The target is a TRASH domain-containing protein from the DPANN group: MGLFGLLKEKCVYCREPIEKEKEINAEIKIPGYVGVFKKNFCSQEHINAYKSEVSTVKKTSGGGCCG

The starting antibody Fv, numbered sequentially along each chain, is: VH: QVQLPESGPRLVKPSETLSLTCSVSGESDSTSFNEYTWIRQHPGKGLEWIGNINEEGNTAYSPSLKTRLTISIDTSKNQFYLRLNSATAADTAVYYCARTYISFGRGGSIEGVMSVWGQGTTVTVSS VL: DIVMTQSPLSLPVTPGEPASISCRSSQSLQNSNGTNFLDWYLQKPGQSPQLLIYLASNRASGVPDRFSGSGSGTYFTLKISRVEAEDVGVYYCMQRFSDPYTFGQGTKVEIK

Backbone model:
């Protein structure tokens, strides 16, 4: 039914709806936050990319003191 | 918006359990990461962290309160709870709840870090 | 537990002048990528705390640019370039590098 398409979870990395049968759950640790989070992804590649990116949070997009 | 509707007695007798509810309104986004916090402030004093709970129910508690403290969450009701057993006069304070979330854009840039607080609820522990 | 120590605890200011508040942690708040997990909050009289600065140097949305944060590792500074009357209140630093989260004692800023 089209209703399941409207209720699909989104991939945390790419933000696209995930087909239910392809949904992969992973535990994500966010630096500065308590515990772990179970989040949905569409692929192992997106899990790995996301974990790498959130572990390296060190800049905002606003440029530096010299910008 | 985070609201802190009072759903426990504002007067608590010594040795009884202090129970508070925080109702969180606003959008839910499965791609963001949420953490829910209880903080208190004794009369004329600074802020004291009580504990956190994340959306998965993982908790961290202040060591000084841990043996008496339970924080729980019901995501279906958008509520999280504070239960502090064996109350004493030292637990008299203003209790705040807060929701903090973070989301990340492409390349690990921060899309948002928001900390939204309730207005605070005064709890007095006395006979 | 990481102990957070603020200085000064009381800071009388004259409107239009700069103000500076320091915060020291008992261990580094910096991760291997150079990110410092230190936030600043302001509690105005009679109000709930509000986030001013996150991750040491980033202003929260709606916070005036006269507020700035700096520092790394174990020593951090919040500066107000030109204090306004609306800036009075108690300023707290807080670490979220590791649980449990801990606050500094607070710095009361008031007009003298």
């Amino acid at each position: 039914m089209g209703l399941f398409g409207l209720l699909k979870e989104k991939c945390v990395y790419c933000r696209e709806p995930i087909e239910k049968e392809k949904e992969i759950n992973a535990e994500i640790k966010i630096p500065g936050y308590v515990g772990v989070f179970k989040k949905n992804f569409c692929s192992q590649e997106h899990i790995n990319a996301y974990k790498s990116e959130v572990s390296t949070v060190k800049k905002t997009s606003g440029g530096g003191c010299c910008g | 918006q985070v609201q802190l509707p009072e759903s426990g007695p504002r007067l608590v007798k010594p040795s009884e359990t202090l129970s508070l509810t925080c109702s969180v309104s606003g959008e839910s986004d499965s791609t963001s990461f949420n953490e829910y916090t209880w903080i208190r402030q004794h009369p004329g004093k600074g802020l004291e962290w009580i504990g956190n709970i994340n959306e998965e129910g993982n908790t961290a508690y202040s060591p000084s309160l841990k043996t008496r403290l339970t924080i729980s969450i019901d995501t279906s009701k958008n509520q999280f709870y504070l239960r502090l057993n064996s109350a004493t006069a030292a637990d008299t304070a203003v209790y705040y709840c807060a929701r903090t979330y973070i989301s990340f854009g492409r390349g690990g840039s921060i899309e948002g870090v928001m900390s939204v607080w309730g207005q605070g609820t005064t709890v007095t522990v006395s006979s | 537990d990481i102990v957070m120590t603020q200085s000064p605890l009381s800071l009388p200011v004259t409107p239009g002048e700069p103000a500076s508040i320091s915060c020291r942690s008992s261990q580094s708040l910096q991760n291997s990528n150079g990110t410092n997990f230190l936030d600043w909050y302001l509690q105005k009289p009679g109000q709930s705390p509000q986030l001013l600065i996150y991750l040491a140097s980033n202003r929260a949305s709606g916070v005036p640019d006269r507020f700035s944060g700096s520092g790394s590792g174990t020593y951090f500074t919040l500066k107000i370039s030109r204090v306004e009357a609306e800036d009075v209140g108690v300023y707290y630093c807080m670490q979220r590098f590791s649980d449990p989260y801990t606050f500094g004692q607070g710095t009361k800023v008031e007009i003298k």

Every structure and outcome here is computed, not measured in a lab.

## Mutant 1

Q: Is the light N33I mutant predicted to hold the target more tightly?

A: Seemingly not; its grip stays similar, so the parent sequence stands. In CDR-L1, asparagine hydrogen-bonds to the backbone of target S55 and rests against T56. Isoleucine cannot make that bond and simply leans on S55. The pose shifts, and new contacts, including a salt bridge from heavy R106 to target E16, may offset the losses.

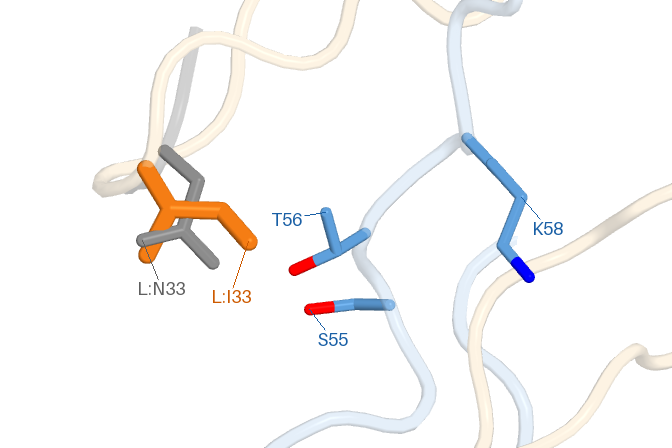
Light N33I near target S55, T56 and K58, with the old side chain gray, the new one orange and the target blue. Dashes in these pictures mark polar contacts in a single prediction; only those that persist from model to model count as bonds in the text.

## Mutant 2

Q: With heavy F33Y and light N33L, is predicted binding tightened or loosened?

A: Loosened, by the look of it, and neither substitution is kept. Heavy F33, in CDR-H1, nestles among target V12, I28, I30, F37, K39 and Y50. Tyrosine's hydroxyl may fit this largely nonpolar pocket poorly, but the mutant has no reliable pose, and this pairing alone cannot assign blame.

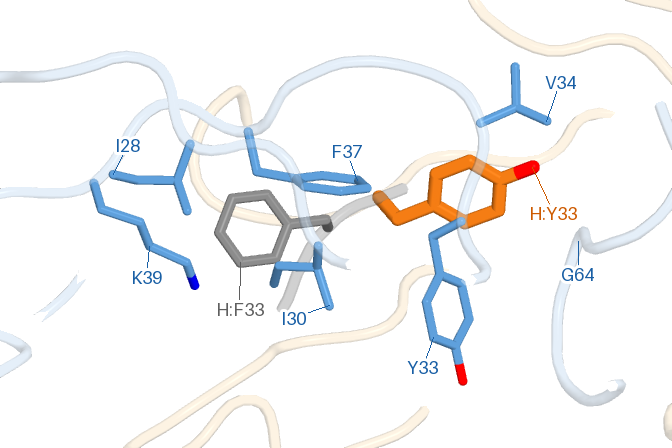
Heavy F33Y with target I28, I30, F37 and K39.

## Mutant 3

Q: Evaluate heavy E111A: is it modelled as a better, worse or equivalent binder?

A: Equivalent; the parent sequence stays. This CDR-H3 glutamate forms a salt bridge with target R15, whereas alanine makes no lasting contact. The bridge appears dispensable, perhaps because heavy T31 now hydrogen-bonds to R15.

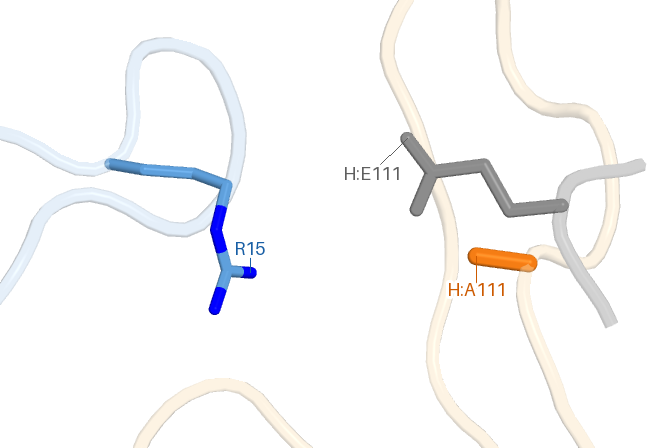
Heavy E111A beside target R15.

## Mutant 4

Q: Is light N33L alone expected to grip the target more tightly?

A: Seemingly not; the grip is much the same, and it is not adopted. Leucine still touches target T56 but gives up the hydrogen bond to S55. As with isoleucine, that bond looks expendable. This also points to heavy F33Y as the likelier problem in mutant 2.

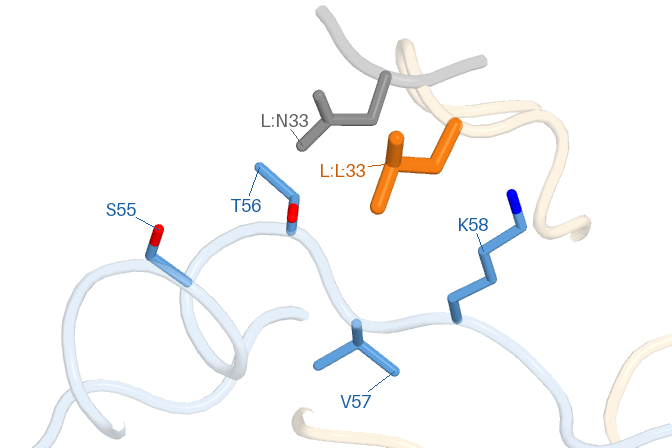
Light N33L alongside target S55, T56, V57 and K58.

## Mutant 5

Q: Does heavy Y101E tighten or loosen computed binding?

A: Seemingly neither, so the parent sequence remains. This CDR-H3 tyrosine only grazes target Y33, and glutamate finds no steady partner. The ring probably contributes little.

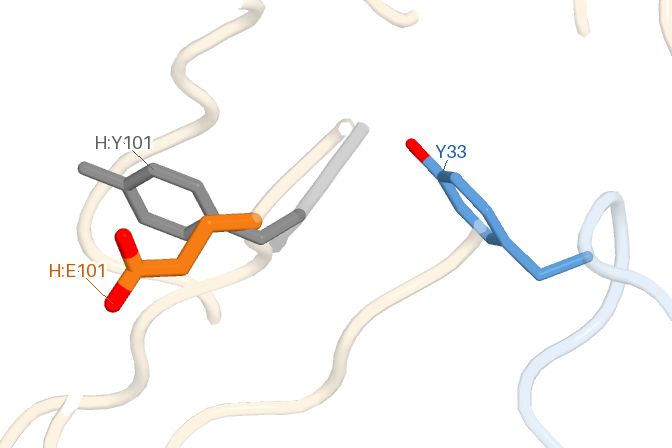
Heavy Y101E near target Y33.

## Mutant 6

Q: Evaluate heavy E56W: better, worse or equivalent in the prediction?

A: A worse binder, and it is dropped. In CDR-H2, glutamate lies against target F37 and K38 and accepts a hydrogen bond from the K38 backbone. Tryptophan is bulkier and lacks the carboxylate, either of which could matter, though its pose is too uncertain to tell.

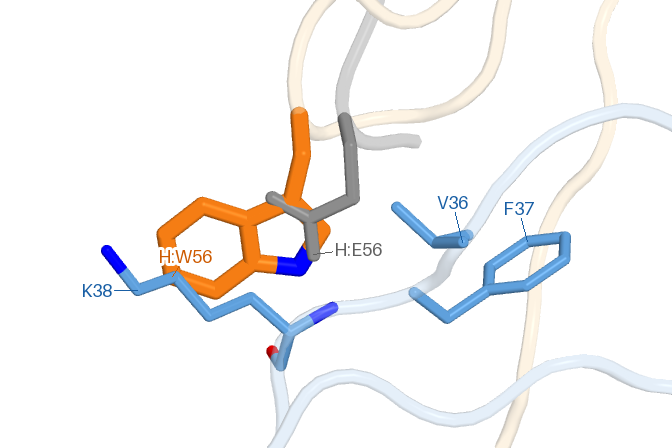
Heavy E56W with target V36, F37 and K38.

## Mutant 7

Q: Is the heavy T31F mutant predicted to hold on more tightly?

A: Seemingly yes, and it becomes the parent sequence. This CDR-H1 threonine touches target V12 and R15; phenylalanine keeps both and reaches K10. A broad ring plausibly suits valine and the long hydrocarbon stems of lysine and arginine. Heavy R106 and G107 also gain hydrogen bonds to the target backbone at C14 and Y13, respectively, while the heavy E111 salt bridge disappears.

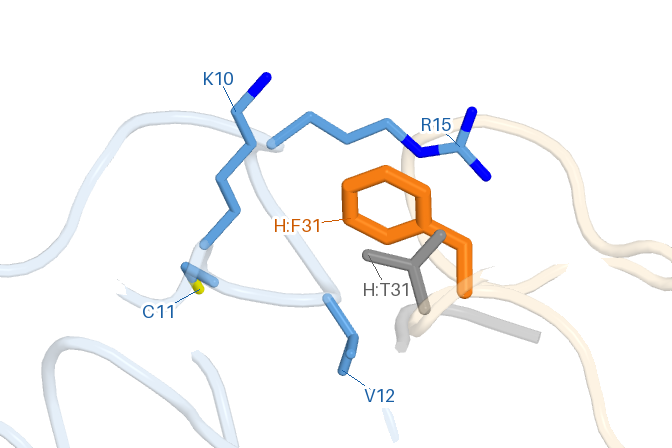
Heavy T31F against target K10, C11, V12 and R15.

## Mutant 8

Q: With heavy F31N, is modelled binding tightened or loosened?

A: Loosened, by the look of it, so phenylalanine stays. Asparagine retains target R15 but lets go of K10 and V12, and heavy R106 loses its bond to target C14. Like threonine, this small polar side chain seems to cover the patch less well than the ring.

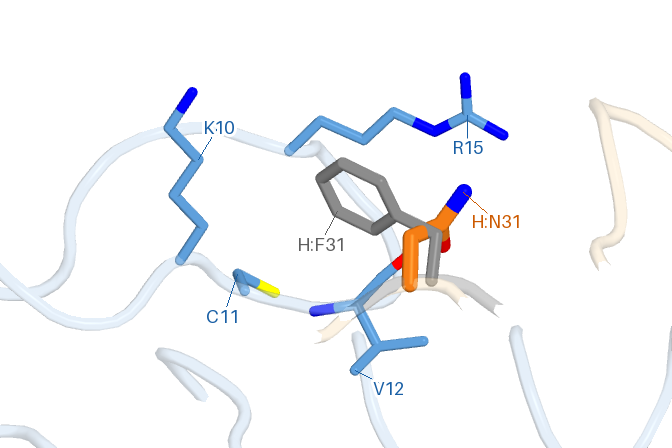
Heavy F31N against target K10, C11, V12 and R15.

## Mutant 9

Q: Evaluate heavy I110L: is the predicted binder better, worse or equivalent?

A: Better, and it is the new parent sequence. In CDR-H3, isoleucine rests on target V57 while its backbone hydrogen-bonds to T56 and K58. Leucine keeps only the K58 bond but spreads across V57, K58 and K59. Branching farther from the backbone may fit this stretch better. Light N33 and Y54 also gain hydrogen bonds to target K58 and K59, respectively.

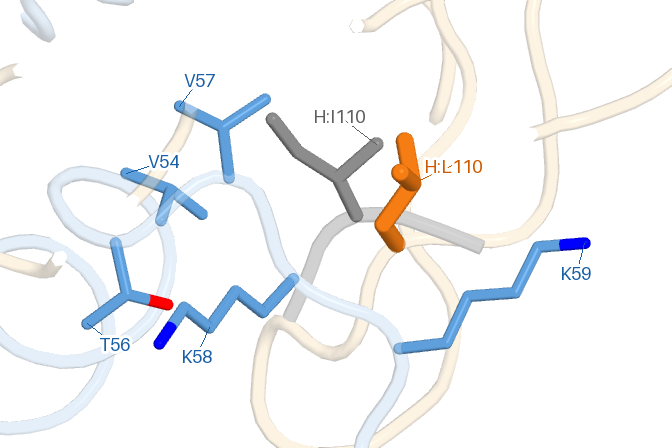
Heavy I110L along target T56, V57, K58 and K59.

## Mutant 10

Q: Is the mutant with heavy G108H and light Y101F expected to hold on more tightly?

A: Seemingly not; its grip loosens greatly, and both are discarded. Heavy G108, in CDR-H3, skims target Y13, Y50, E53 and V54; histidine skims only Y13 and E53. Nearby heavy R106 loses its links to target C14 and E16, suggesting a disturbed loop. In CDR-L3, removing the light Y101 hydroxyl ends a hydrogen bond to the target G32 backbone. Either substitution, or both, could be responsible.

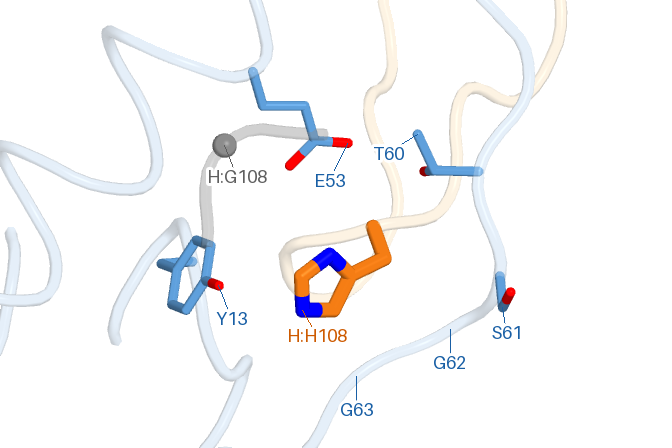
Heavy G108H near target Y13 and E53, with the old binder overlaid on the new pose.

## Mutant 11

Q: Does light T35V tighten or loosen predicted binding?

A: Seemingly neither; the parent sequence is unchanged. This CDR-L1 threonine hydrogen-bonds to the target T56 backbone and touches V57. Valine, similar in shape but without a hydroxyl, only brushes them. This bond too seems optional.

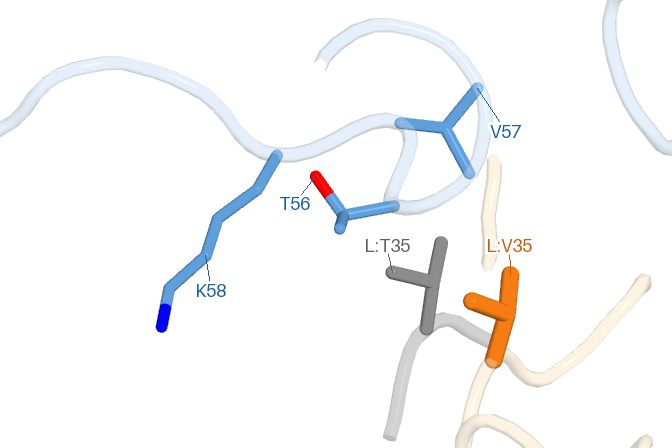
Light T35V beside target T56, V57 and K58.

## Mutant 12

Q: Evaluate heavy T100N with heavy Y101M: better, worse or equivalent as modelled?

A: A better binder, and both enter the parent sequence. In CDR-H3, threonine rests on target Y33 and tyrosine has no steady contact; their replacements each just graze Y33. Heavy N54 gains contact with target V34, while heavy E55 loses its salt bridge to target K39. These contacts do not explain the gain, and neither substitution can be credited alone.

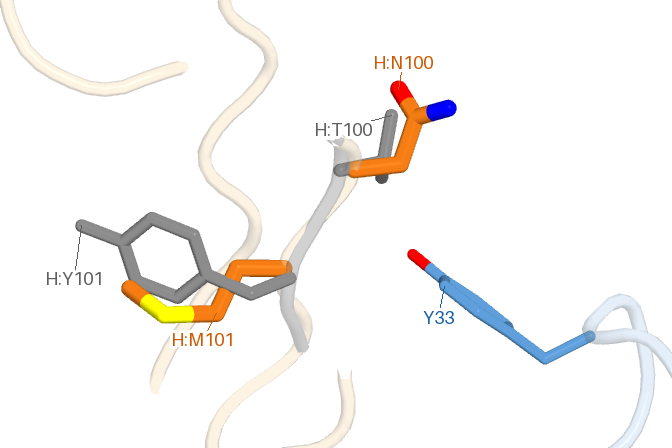
Heavy T100N and Y101M near target Y33.

## Mutant 13

Q: Is the mutant with heavy G105K and light N58K predicted to grip more tightly?

A: Seemingly not; its grip loosens, so the parent sequence stays. Before and after, heavy position 105 in CDR-H3 brushes target R15, and light position 58 in CDR-L2 brushes target K59. Each lysine thus meets a like charge. Repulsion is plausible, as is lost glycine flexibility, and heavy S109 loses its bond to the target T60 backbone. The pair leaves the cause open.

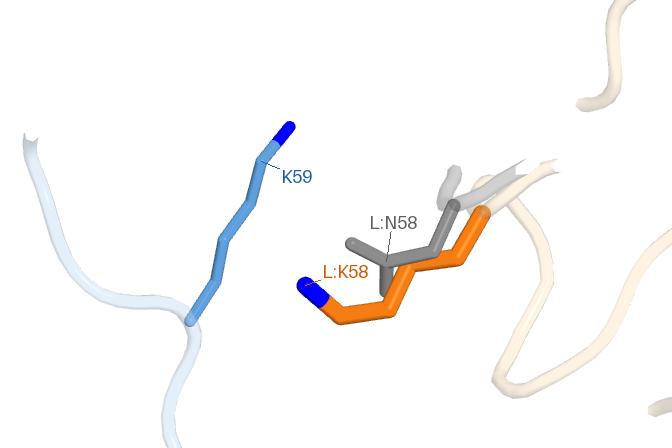
Light N58K next to target K59.

## Mutant 14

Q: With heavy M101E and heavy S103T, is computed binding tightened or loosened?

A: Seemingly neither, and they are not carried forward. Glutamate gives up methionine's faint touch on target Y33, and neither serine nor threonine at 103 steadily meets the target. These CDR-H3 side chains appear peripheral.

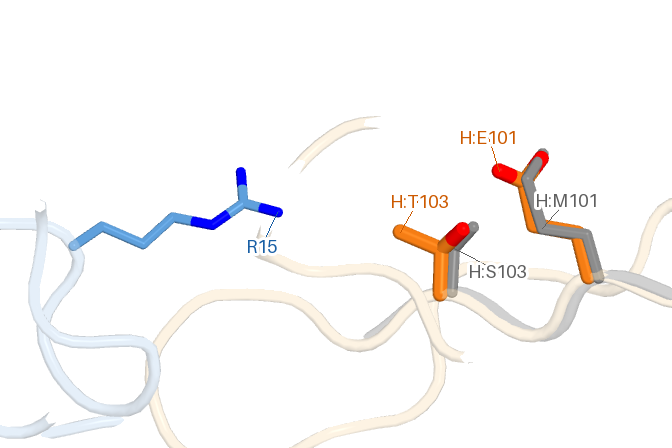
Heavy M101E and S103T, with target R15.

## Mutant 15

Q: Evaluate heavy F104S with light L55F: is a better, worse or equivalent binder predicted?

A: A far worse binder; both are rejected. Heavy F104, in CDR-H3, lies on target I30 and V54, and its backbone hydrogen-bonds to R15. Light L55, in CDR-L2, touches target V57. Serine would strip away nonpolar contact, while phenylalanine might crowd V57. No trustworthy pose emerges, and their effects cannot be separated.

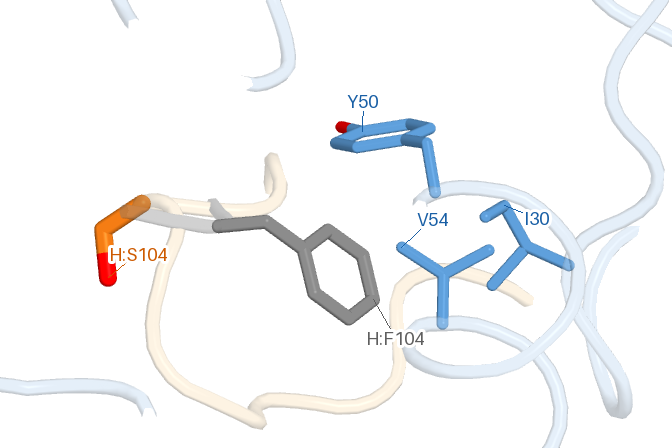
Heavy F104S near target I30, Y50 and V54, with the mutant overlaid on the parent's pose.

## Mutant 16

Q: Is the light D99A mutant expected to hold the target more tightly?

A: Seemingly not; its grip stays similar, and the parent sequence stands. Neither side chain at this CDR-L3 position makes lasting target contact, so the charge probably matters little.

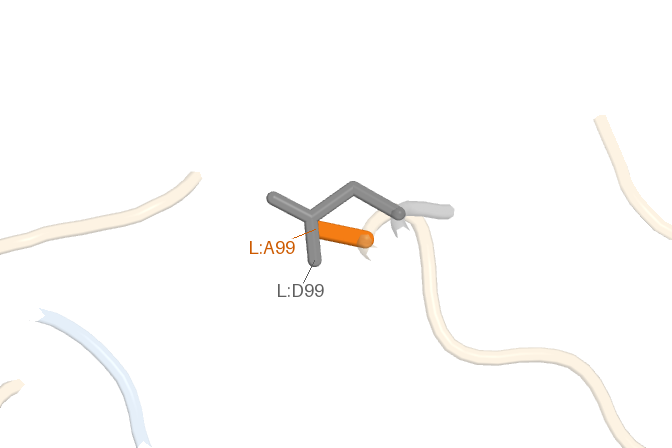
Light D99A, with no target residue close enough to draw.

## What the predictions favor

The best design carries heavy T31F, T100N, Y101M and I110L, and is predicted to bind far better than the start: VH: QVQLPESGPRLVKPSETLSLTCSVSGESDSFSFNEYTWIRQHPGKGLEWIGNINEEGNTAYSPSLKTRLTISIDTSKNQFYLRLNSATAADTAVYYCARNMISFGRGGSLEGVMSVWGQGTTVTVSS VL: DIVMTQSPLSLPVTPGEPASISCRSSQSLQNSNGTNFLDWYLQKPGQSPQLLIYLASNRASGVPDRFSGSGSGTYFTLKISRVEAEDVGVYYCMQRFSDPYTFGQGTKVEIK

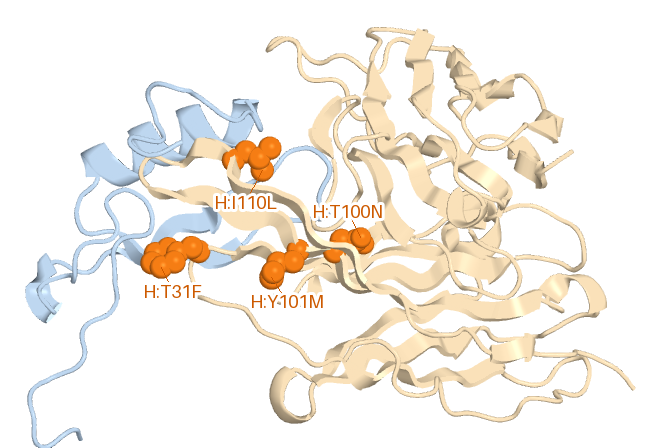
The final complex, with the target pale blue, the binder pale orange and the substituted side chains as orange spheres.

The predictions favor nonpolar coverage: an aromatic ring at heavy 31 over target K10, V12 and R15, and leucine at heavy 110 along target V57 to K59. They also favor retaining heavy F33 and F104 against the hydrophobic surface around target I30, although both are tested only in pairs.

Polar side chains anchor the target's backbone: heavy E35, N54, E56 and N58 along target V34 to K38, heavy R106 at target C14, and light R96 and Y101 at target G32. Of these, only heavy E56 is tested alone, and glutamate is favored over tryptophan. Heavy 101 and 111 and light 33, 35 and 99 appear tolerant.

The predictions argue against small polar residues at heavy 31. More tentatively, they discourage a hydroxyl on heavy F33, shrinking heavy F104, replacing heavy G105 or G108 with larger residues, removing the light Y101 hydroxyl, and placing lysine beside target R15 or K59.